Student: The target is a DUF1573 domain-containing protein from Bacteroides heparinolyticus: VVAIGNPIHNPMVKELYLKIIRGEEVRGEDKTKVVKTKLDIDHTSVSLGSFDWKEEQKATFVLKNIGDKLLVIEGVSTSCGCTTVTYSKEPVQPDKEIVLEVSYKAEHPEHFNKTITVYCNAETSPLVLQINGDAK

The starting nanobody is: QVQLQESGGGLVQPGGSLRLSCAASGFTFSIIDMRWYRQAPGEEREFVAFINVGNGNTNYADSVKGRFTISRDNGKNTLYLQMNSLKPEDTAVYFCVAIDNNLGLSWGQGTQVTVSS

Co-folded model of the target and the binder:
Amino acid sequence: VVAIGNPIHNPMVKELYLKIIRGEEVRGEDKTKVVKTKLDIDHTSVSLGSFDWKEEQKATFVLKNIGDKLLVIEGVSTSCGCTTVTYSKEPVQPDKEIVLEVSYKAEHPEHFNKTITVYCNAETSPLVLQINGDAK
Amino acid sequence: QVQLQESGGGLVQPGGSLRLSCAASGFTFSIIDMRWYRQAPGEEREFVAFINVGNGNTNYADSVKGRFTISRDNGKNTLYLQMNSLKPEDTAVYFCVAIDNNLGLSWGQGTQVTVSS
């Protein structure tokens, strides 16, 4: 059961909260008016090592909601189209985890460091994640 | 559906070594990576290392780099963590974790490692 529960007495906080629940894009300025939770992440950088540039690679990041409010991933942006991110759109209950899967497909051989920026209703937002490696 | 069982923990003196094993069974989905986490008393669980099942690529927490080695036996569905140069700070319950291609996490029961003089 998804709990949307909290006493949202501030109209701006309630409106933004509903946007988050619906998966609508939330701009950075709106997060200062938003109910926030706390996020724990086990690591923010993944090395993909050396690999054939023609081969798609995958990495995972695990985020945990360690606060007392729902955690909502508001959006994710990547530093290039070679990177796509997959994750559940469901709000994350307190004390629960969510996995972000990052797929990387190089367009040519390269040494790379790509960023993934995660926008969410946590104090650490925007969260910057990195993947790096040597696509040969 | 993935079932994970850790073994190999115990009491060891500082500077010593242990090798943890994690037997995996019950796969319903493809596994993207397998990981070790640990939890010291009173602390949140902490990432230790992972290995990508497809290409064998490994990543480690800074606190264990150069001392721990994660590996996997391709034919036996067994994950390993070789822990060398152990320190009292490594004392924790160590958990095996698998992440499948539906992004589900499966956790083992944990094995205790105690590093004490």

How does it sit?

Tutor: Every structure and binding verdict here comes from computation rather than experiment. The nanobody lies across target strands and loops. Its CDR1 meets target Thr60, CDR2 hydrogen-bonds to the target backbone, and CDR3 covers target Val99. Numbering is sequential, not an antibody scheme. Substitutions are always in the binder, and the residues they contact belong to the target.

Student: Asp33 hydrogen-bonds to target Thr60, while Asn59 touches Val46 and bonds to Ser47's backbone. Would Asp33Asn/Asn59Gln disrupt binding?

Tutor: Yes, predicted binding is severely disrupted, and no reliable pose emerges. Removing a charge or lengthening an amide may upset those bonds.

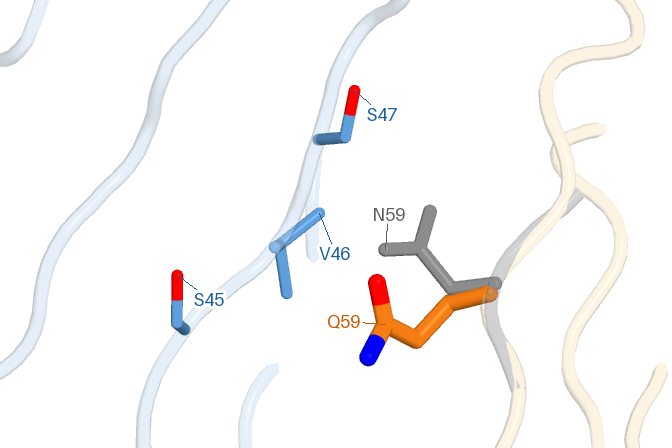
Asn59Gln overlaid on the parent pose, with the old side chain gray, the new orange, and target Ser45, Val46 and Ser47 blue. Dashes in these pictures mark polar contacts in a single prediction; the text counts only contacts that most of the models share.

Student: Ile32 rests against target Thr60 and Glu101, Asn55 bonds to Gln57, and Asn102 has no regular partner. Does Ile32Leu/Asn55Gly/Asn102Gly compromise binding relative to the parent sequence?

Tutor: Yes, badly, in the prediction. Placement becomes uncertain, perhaps because two glycines loosen the loops or leucine fits differently.

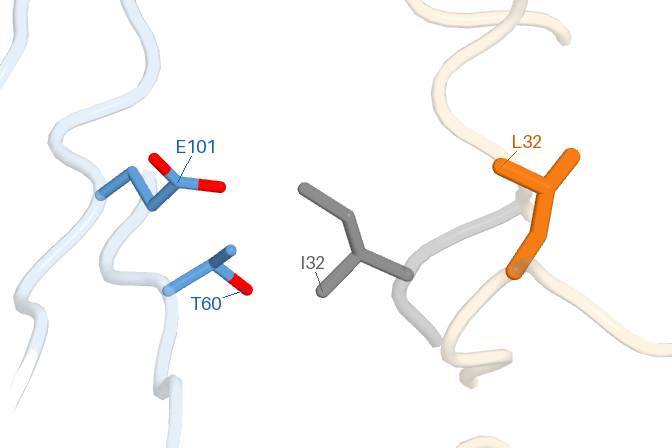
Ile32Leu overlaid on the parent pose near target Thr60 and Glu101.

Student: Arg35 forms a salt bridge with target Asp42 and bonds to Thr60, which Ile32 also touches. How does Ile32Lys/Arg35Leu change binding?

Tutor: It sharply erodes predicted binding, leaving no dependable pose. Leucine cannot replace arginine's polar bonds, though the lysine may also contribute.

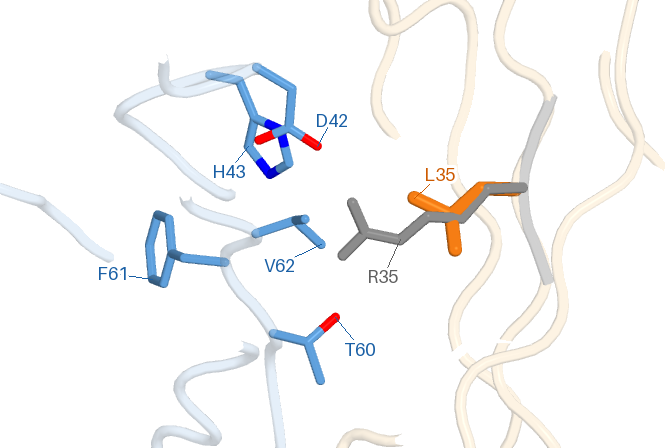
Arg35Leu overlaid on the parent pose near target Asp42, His43 and Thr60.

Student: Ile32 and Asp33 meet target Thr60, and Leu103 touches Thr86, Val99 and Glu101. Is Ile32Val/Asp33Ser/Leu103Ile an improvement or a regression?

Tutor: A large predicted regression, with contacts unresolved. The shorter CDR1 side chains may reach target Thr60 poorly.

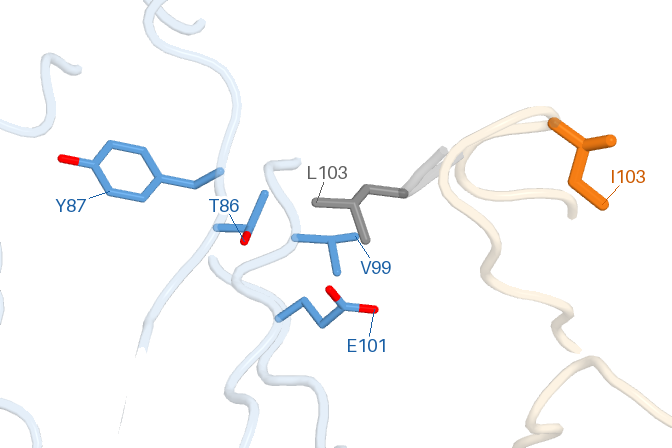
Leu103Ile overlaid on the parent pose near target Thr86, Val99 and Glu101.

Student: Asn52 and Asn57 bond to the target backbone at Lys58 and Ser47, and Asn55 to Gln57. Would Asn52Leu/Asn55Thr/Asn57Ser disrupt binding?

Tutor: Yes, modelled binding falls steeply, without a settled pose. Leucine's side chain cannot hydrogen-bond, making it a plausible but unisolated cause.

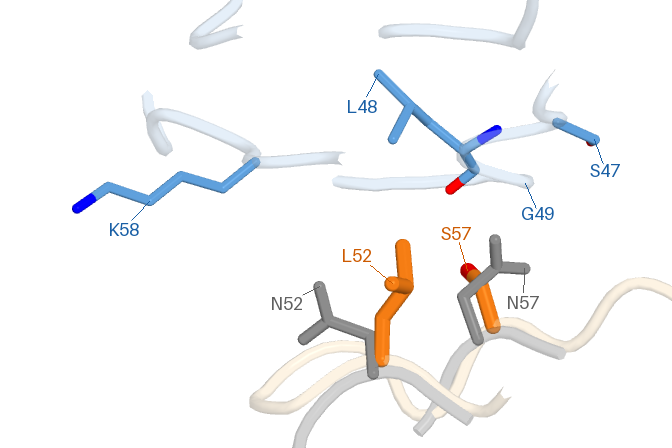
Asn52Leu/Asn57Ser overlaid on the parent pose near target Ser47, Leu48 and Lys58.

Student: Asn52 holds target Lys58's backbone, and Leu105 leans on Val99. Does Asn52Ser/Leu105Ala compromise binding?

Tutor: Yes, heavily, by the prediction, and the pose is doubtful. Both shortened side chains may fall short of their partners.

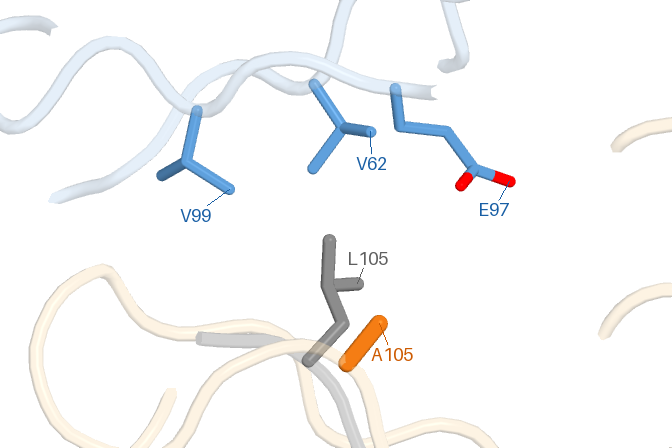
Leu105Ala beside target Val62, Glu97 and Val99.

Student: Phe50 touches target His43 and Val46, while Asn57 bonds to Ser47's backbone and touches Leu48. What does Phe50Tyr/Asn57Ala do?

Tutor: It boosts predicted binding and becomes the parent sequence. Tyr50 contacts target Val46 and Ala59 and bonds to Thr60's backbone, while Ala57 keeps only Leu48. The added hydroxyl may help, but neither substitution is tested alone. The gain comes despite binder Arg45 nearing the likewise positive target Lys64.

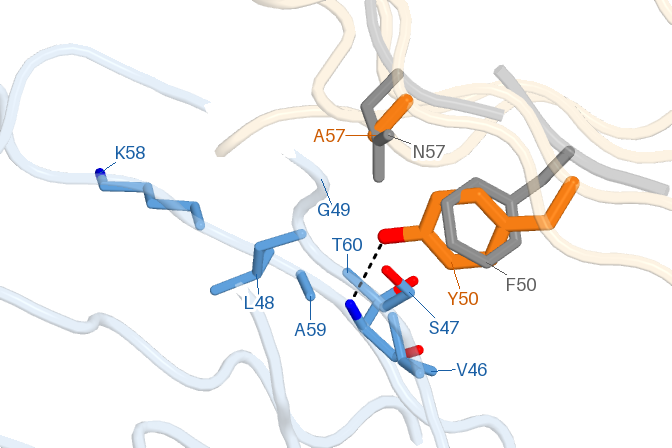
Phe50Tyr/Asn57Ala beside target Val46, Leu48, Ala59 and Thr60.

Student: Asn59 bonds to target Ser47's backbone, and Ile99 touches Thr60 and Val99. Is Asn59Lys/Ile99Phe an improvement or a regression?

Tutor: A major computed regression, with no trustworthy placement. Lysine may lose the backbone bond, and phenylalanine may be too bulky.

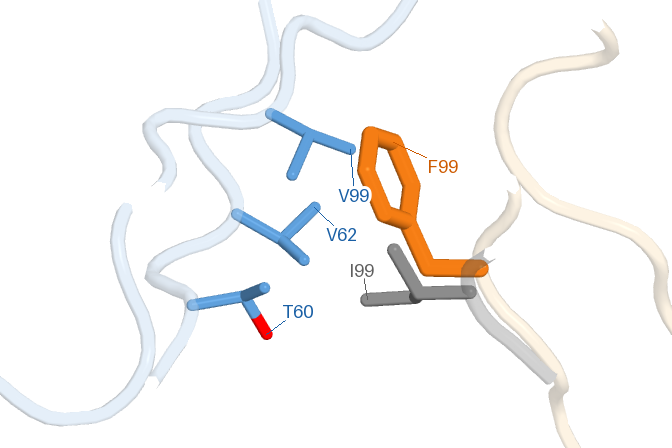
Ile99Phe overlaid on the parent pose near target Thr60, Val62 and Val99.

Student: Arg35 bonds to target Thr60's side chain and backbone, and Leu103 still touches Thr86, Val99 and Glu101. Would Arg35Gln/Leu103Ile disrupt binding?

Tutor: Yes, this mutant is predicted to bind far worse, with no clear pose. Glutamine lacks arginine's reach and charge, which may matter here.

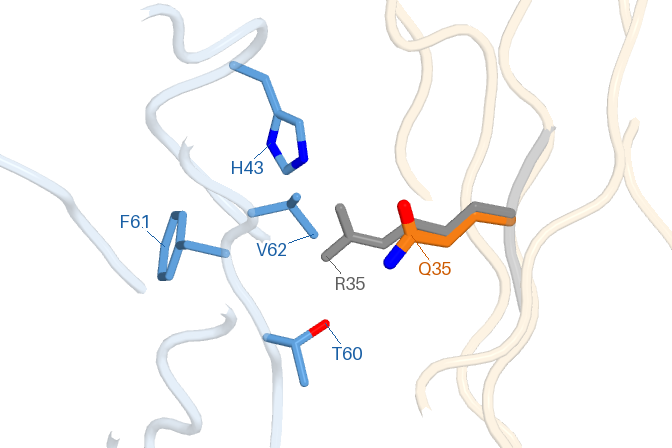
Arg35Gln overlaid on the parent pose near target His43 and Thr60.

Student: Ala57 touches target Leu48, Leu103 and Leu105 share Val99, and Leu105 also meets Val62. Does Ala57Phe/Leu103Asp/Leu105Ile compromise binding?

Tutor: Yes, expected binding drops greatly, and the contacts become uncertain. Aspartate might repel target Glu101, or phenylalanine crowd target Leu48.

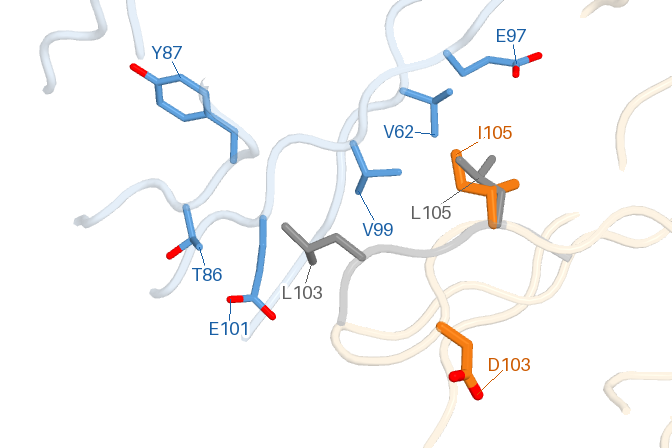
Leu103Asp/Leu105Ile overlaid on the parent pose near target Val62, Val99 and Glu101.

Student: Phe29 has no lasting contact, Asn55 bonds to target Gln57 and Leu48's backbone, and Leu103 covers Thr86, Val99 and Glu101. How does Phe29Ser/Asn55Thr/Leu103Gly change binding?

Tutor: It boosts modelled binding, and all three carry forward. Thr55 keeps the backbone bond and nestles against target Leu48, Phe51 and Gln57. Ser29 remains unengaged, Gly103 only grazes target Val99, and binder Asp33 gains a bond to target Thr60's backbone. Threonine's methyl group may suit that partly hydrophobic patch, though the credit cannot be divided.

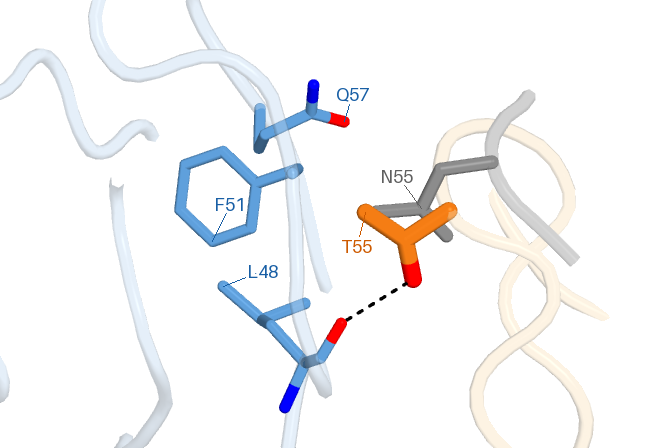
Asn55Thr beside target Leu48, Phe51 and Gln57.

Student: With Thr55 in that patch and Ile99 against target Thr60 and Val99, is Thr55Pro/Ile99Gln an improvement or a regression?

Tutor: A steep predicted regression. Pro55 touches target Leu48 and Gln57 but loses Phe51 and the backbone bond, while Gln99 keeps only Val99. Binder Asn59 trades its bond to target Ser47 for others. Proline's inability to donate a hydrogen bond may contribute.

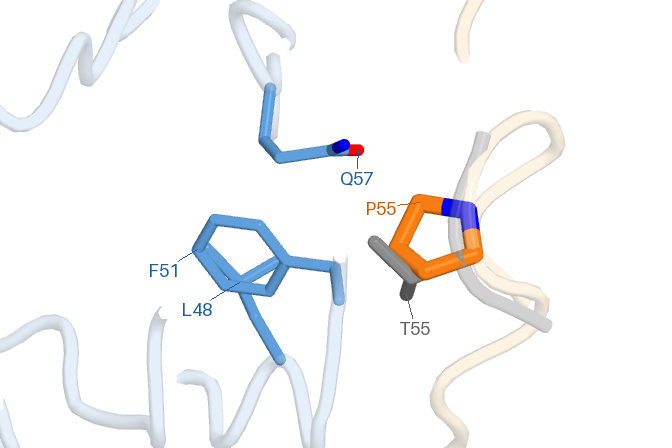
Thr55Pro beside target Leu48, Phe51 and Gln57.

Student: Tyr50 now rests on target His43 and Val46, and Leu105 on Val62, Glu97 and Val99. Does Tyr50Trp/Leu105Tyr compromise binding?

Tutor: Yes, severely, as modelled. Trp50 keeps both partners, Tyr105 loses target Val62, and binder Asn52 and Asn59 lose some packing. The larger rings may nudge the interface apart.

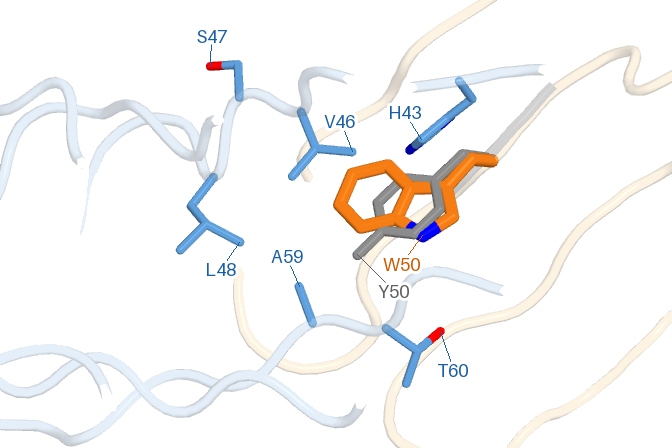
Tyr50Trp beside target His43 and Val46.

Student: Gly54 only brushes target Gln57, and Ile99 still meets Thr60 and Val99. What does Gly54Asn/Ile99Ser do?

Tutor: It strengthens predicted binding, giving a new parent sequence. Asn54 bonds to target Gln57 and Ser99 to Thr60, while binder Arg35 and Asn59 gain bonds to target His43. Together these may outweigh binder Glu44 approaching the similarly negative target Asp40.

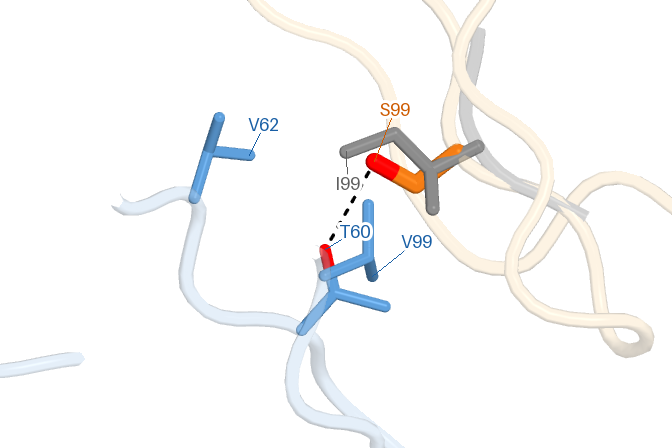
Ile99Ser beside target Thr60, Val62 and Val99.

Student: Tyr50 touches target His43 and Val46, and Ser99 bonds to Thr60. Is Tyr50Ser/Ser99Gly an improvement or a regression?

Tutor: A predicted regression. Ser50 hardly reaches target His43, and Gly99 merely skims Thr60. Binder Arg35 and Tyr37 regain target Asp42, apparently too little to replace the ring and hydrogen bond.

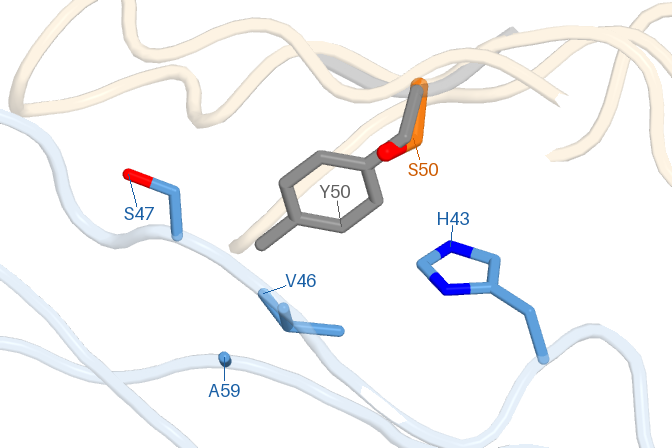
Tyr50Ser beside target His43 and Val46.

Student: Asp33 bonds to target Thr60's side chain and backbone, and Asn59 to His43 and Ser47's backbone. Would Asp33Gly/Asn59Met disrupt binding?

Tutor: Yes, computed binding is far worse, without a credible pose. The likely reason is that neither replacement offers comparable polar groups.

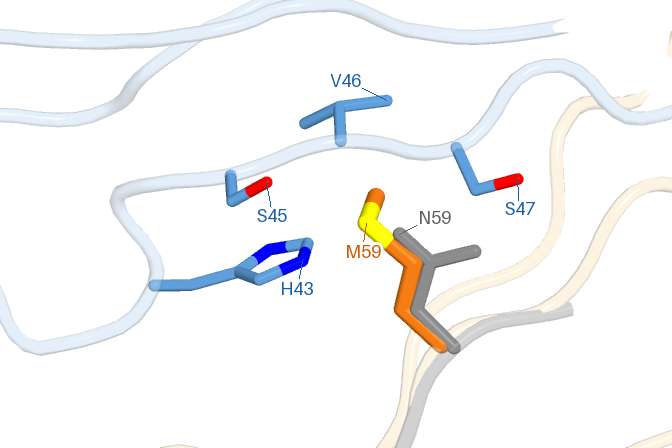
Asn59Met overlaid on the parent pose near target His43 and Ser47.

Student: Which design is best overall?

Tutor: Phe29Ser/Phe50Tyr/Gly54Asn/Asn55Thr/Asn57Ala/Ile99Ser/Leu103Gly has a confidently modelled interface and far better predicted binding than the start: QVQLQESGGGLVQPGGSLRLSCAASGFTSSIIDMRWYRQAPGEEREFVAYINVNTGATNYADSVKGRFTISRDNGKNTLYLQMNSLKPEDTAVYFCVASDNNGGLSWGQGTQVTVSS

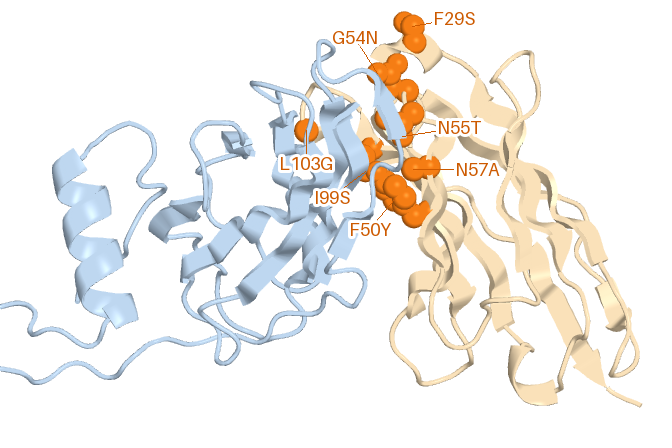
The final complex, with the target pale blue, the binder pale orange and substituted side chains as orange spheres.

Student: What does this target want from a binder?

Tutor: The predictions favor a hydrogen-bond network around target Thr60, supplied by binder Asp33, Arg35 and a small, polar Ser99. In CDR2, they favor short amides at 52, 54 and 59, bonding to target Lys58, Gln57 and Ser47 respectively, and Thr55, which both bonds and packs. Moderate packing completes the interface: binder Tyr50 on target His43 and Val46, Ala57 on Leu48, and Leu105 on Val62 and Val99. Binder position 103 can do without a side chain.

They disfavor replacing the binder's polar residues at 33, 35, 52 and 59, proline at 55, and bulkier rings at 50, 57, 99 or 105. Since every mutant combines substitutions, each single-position preference remains an inference.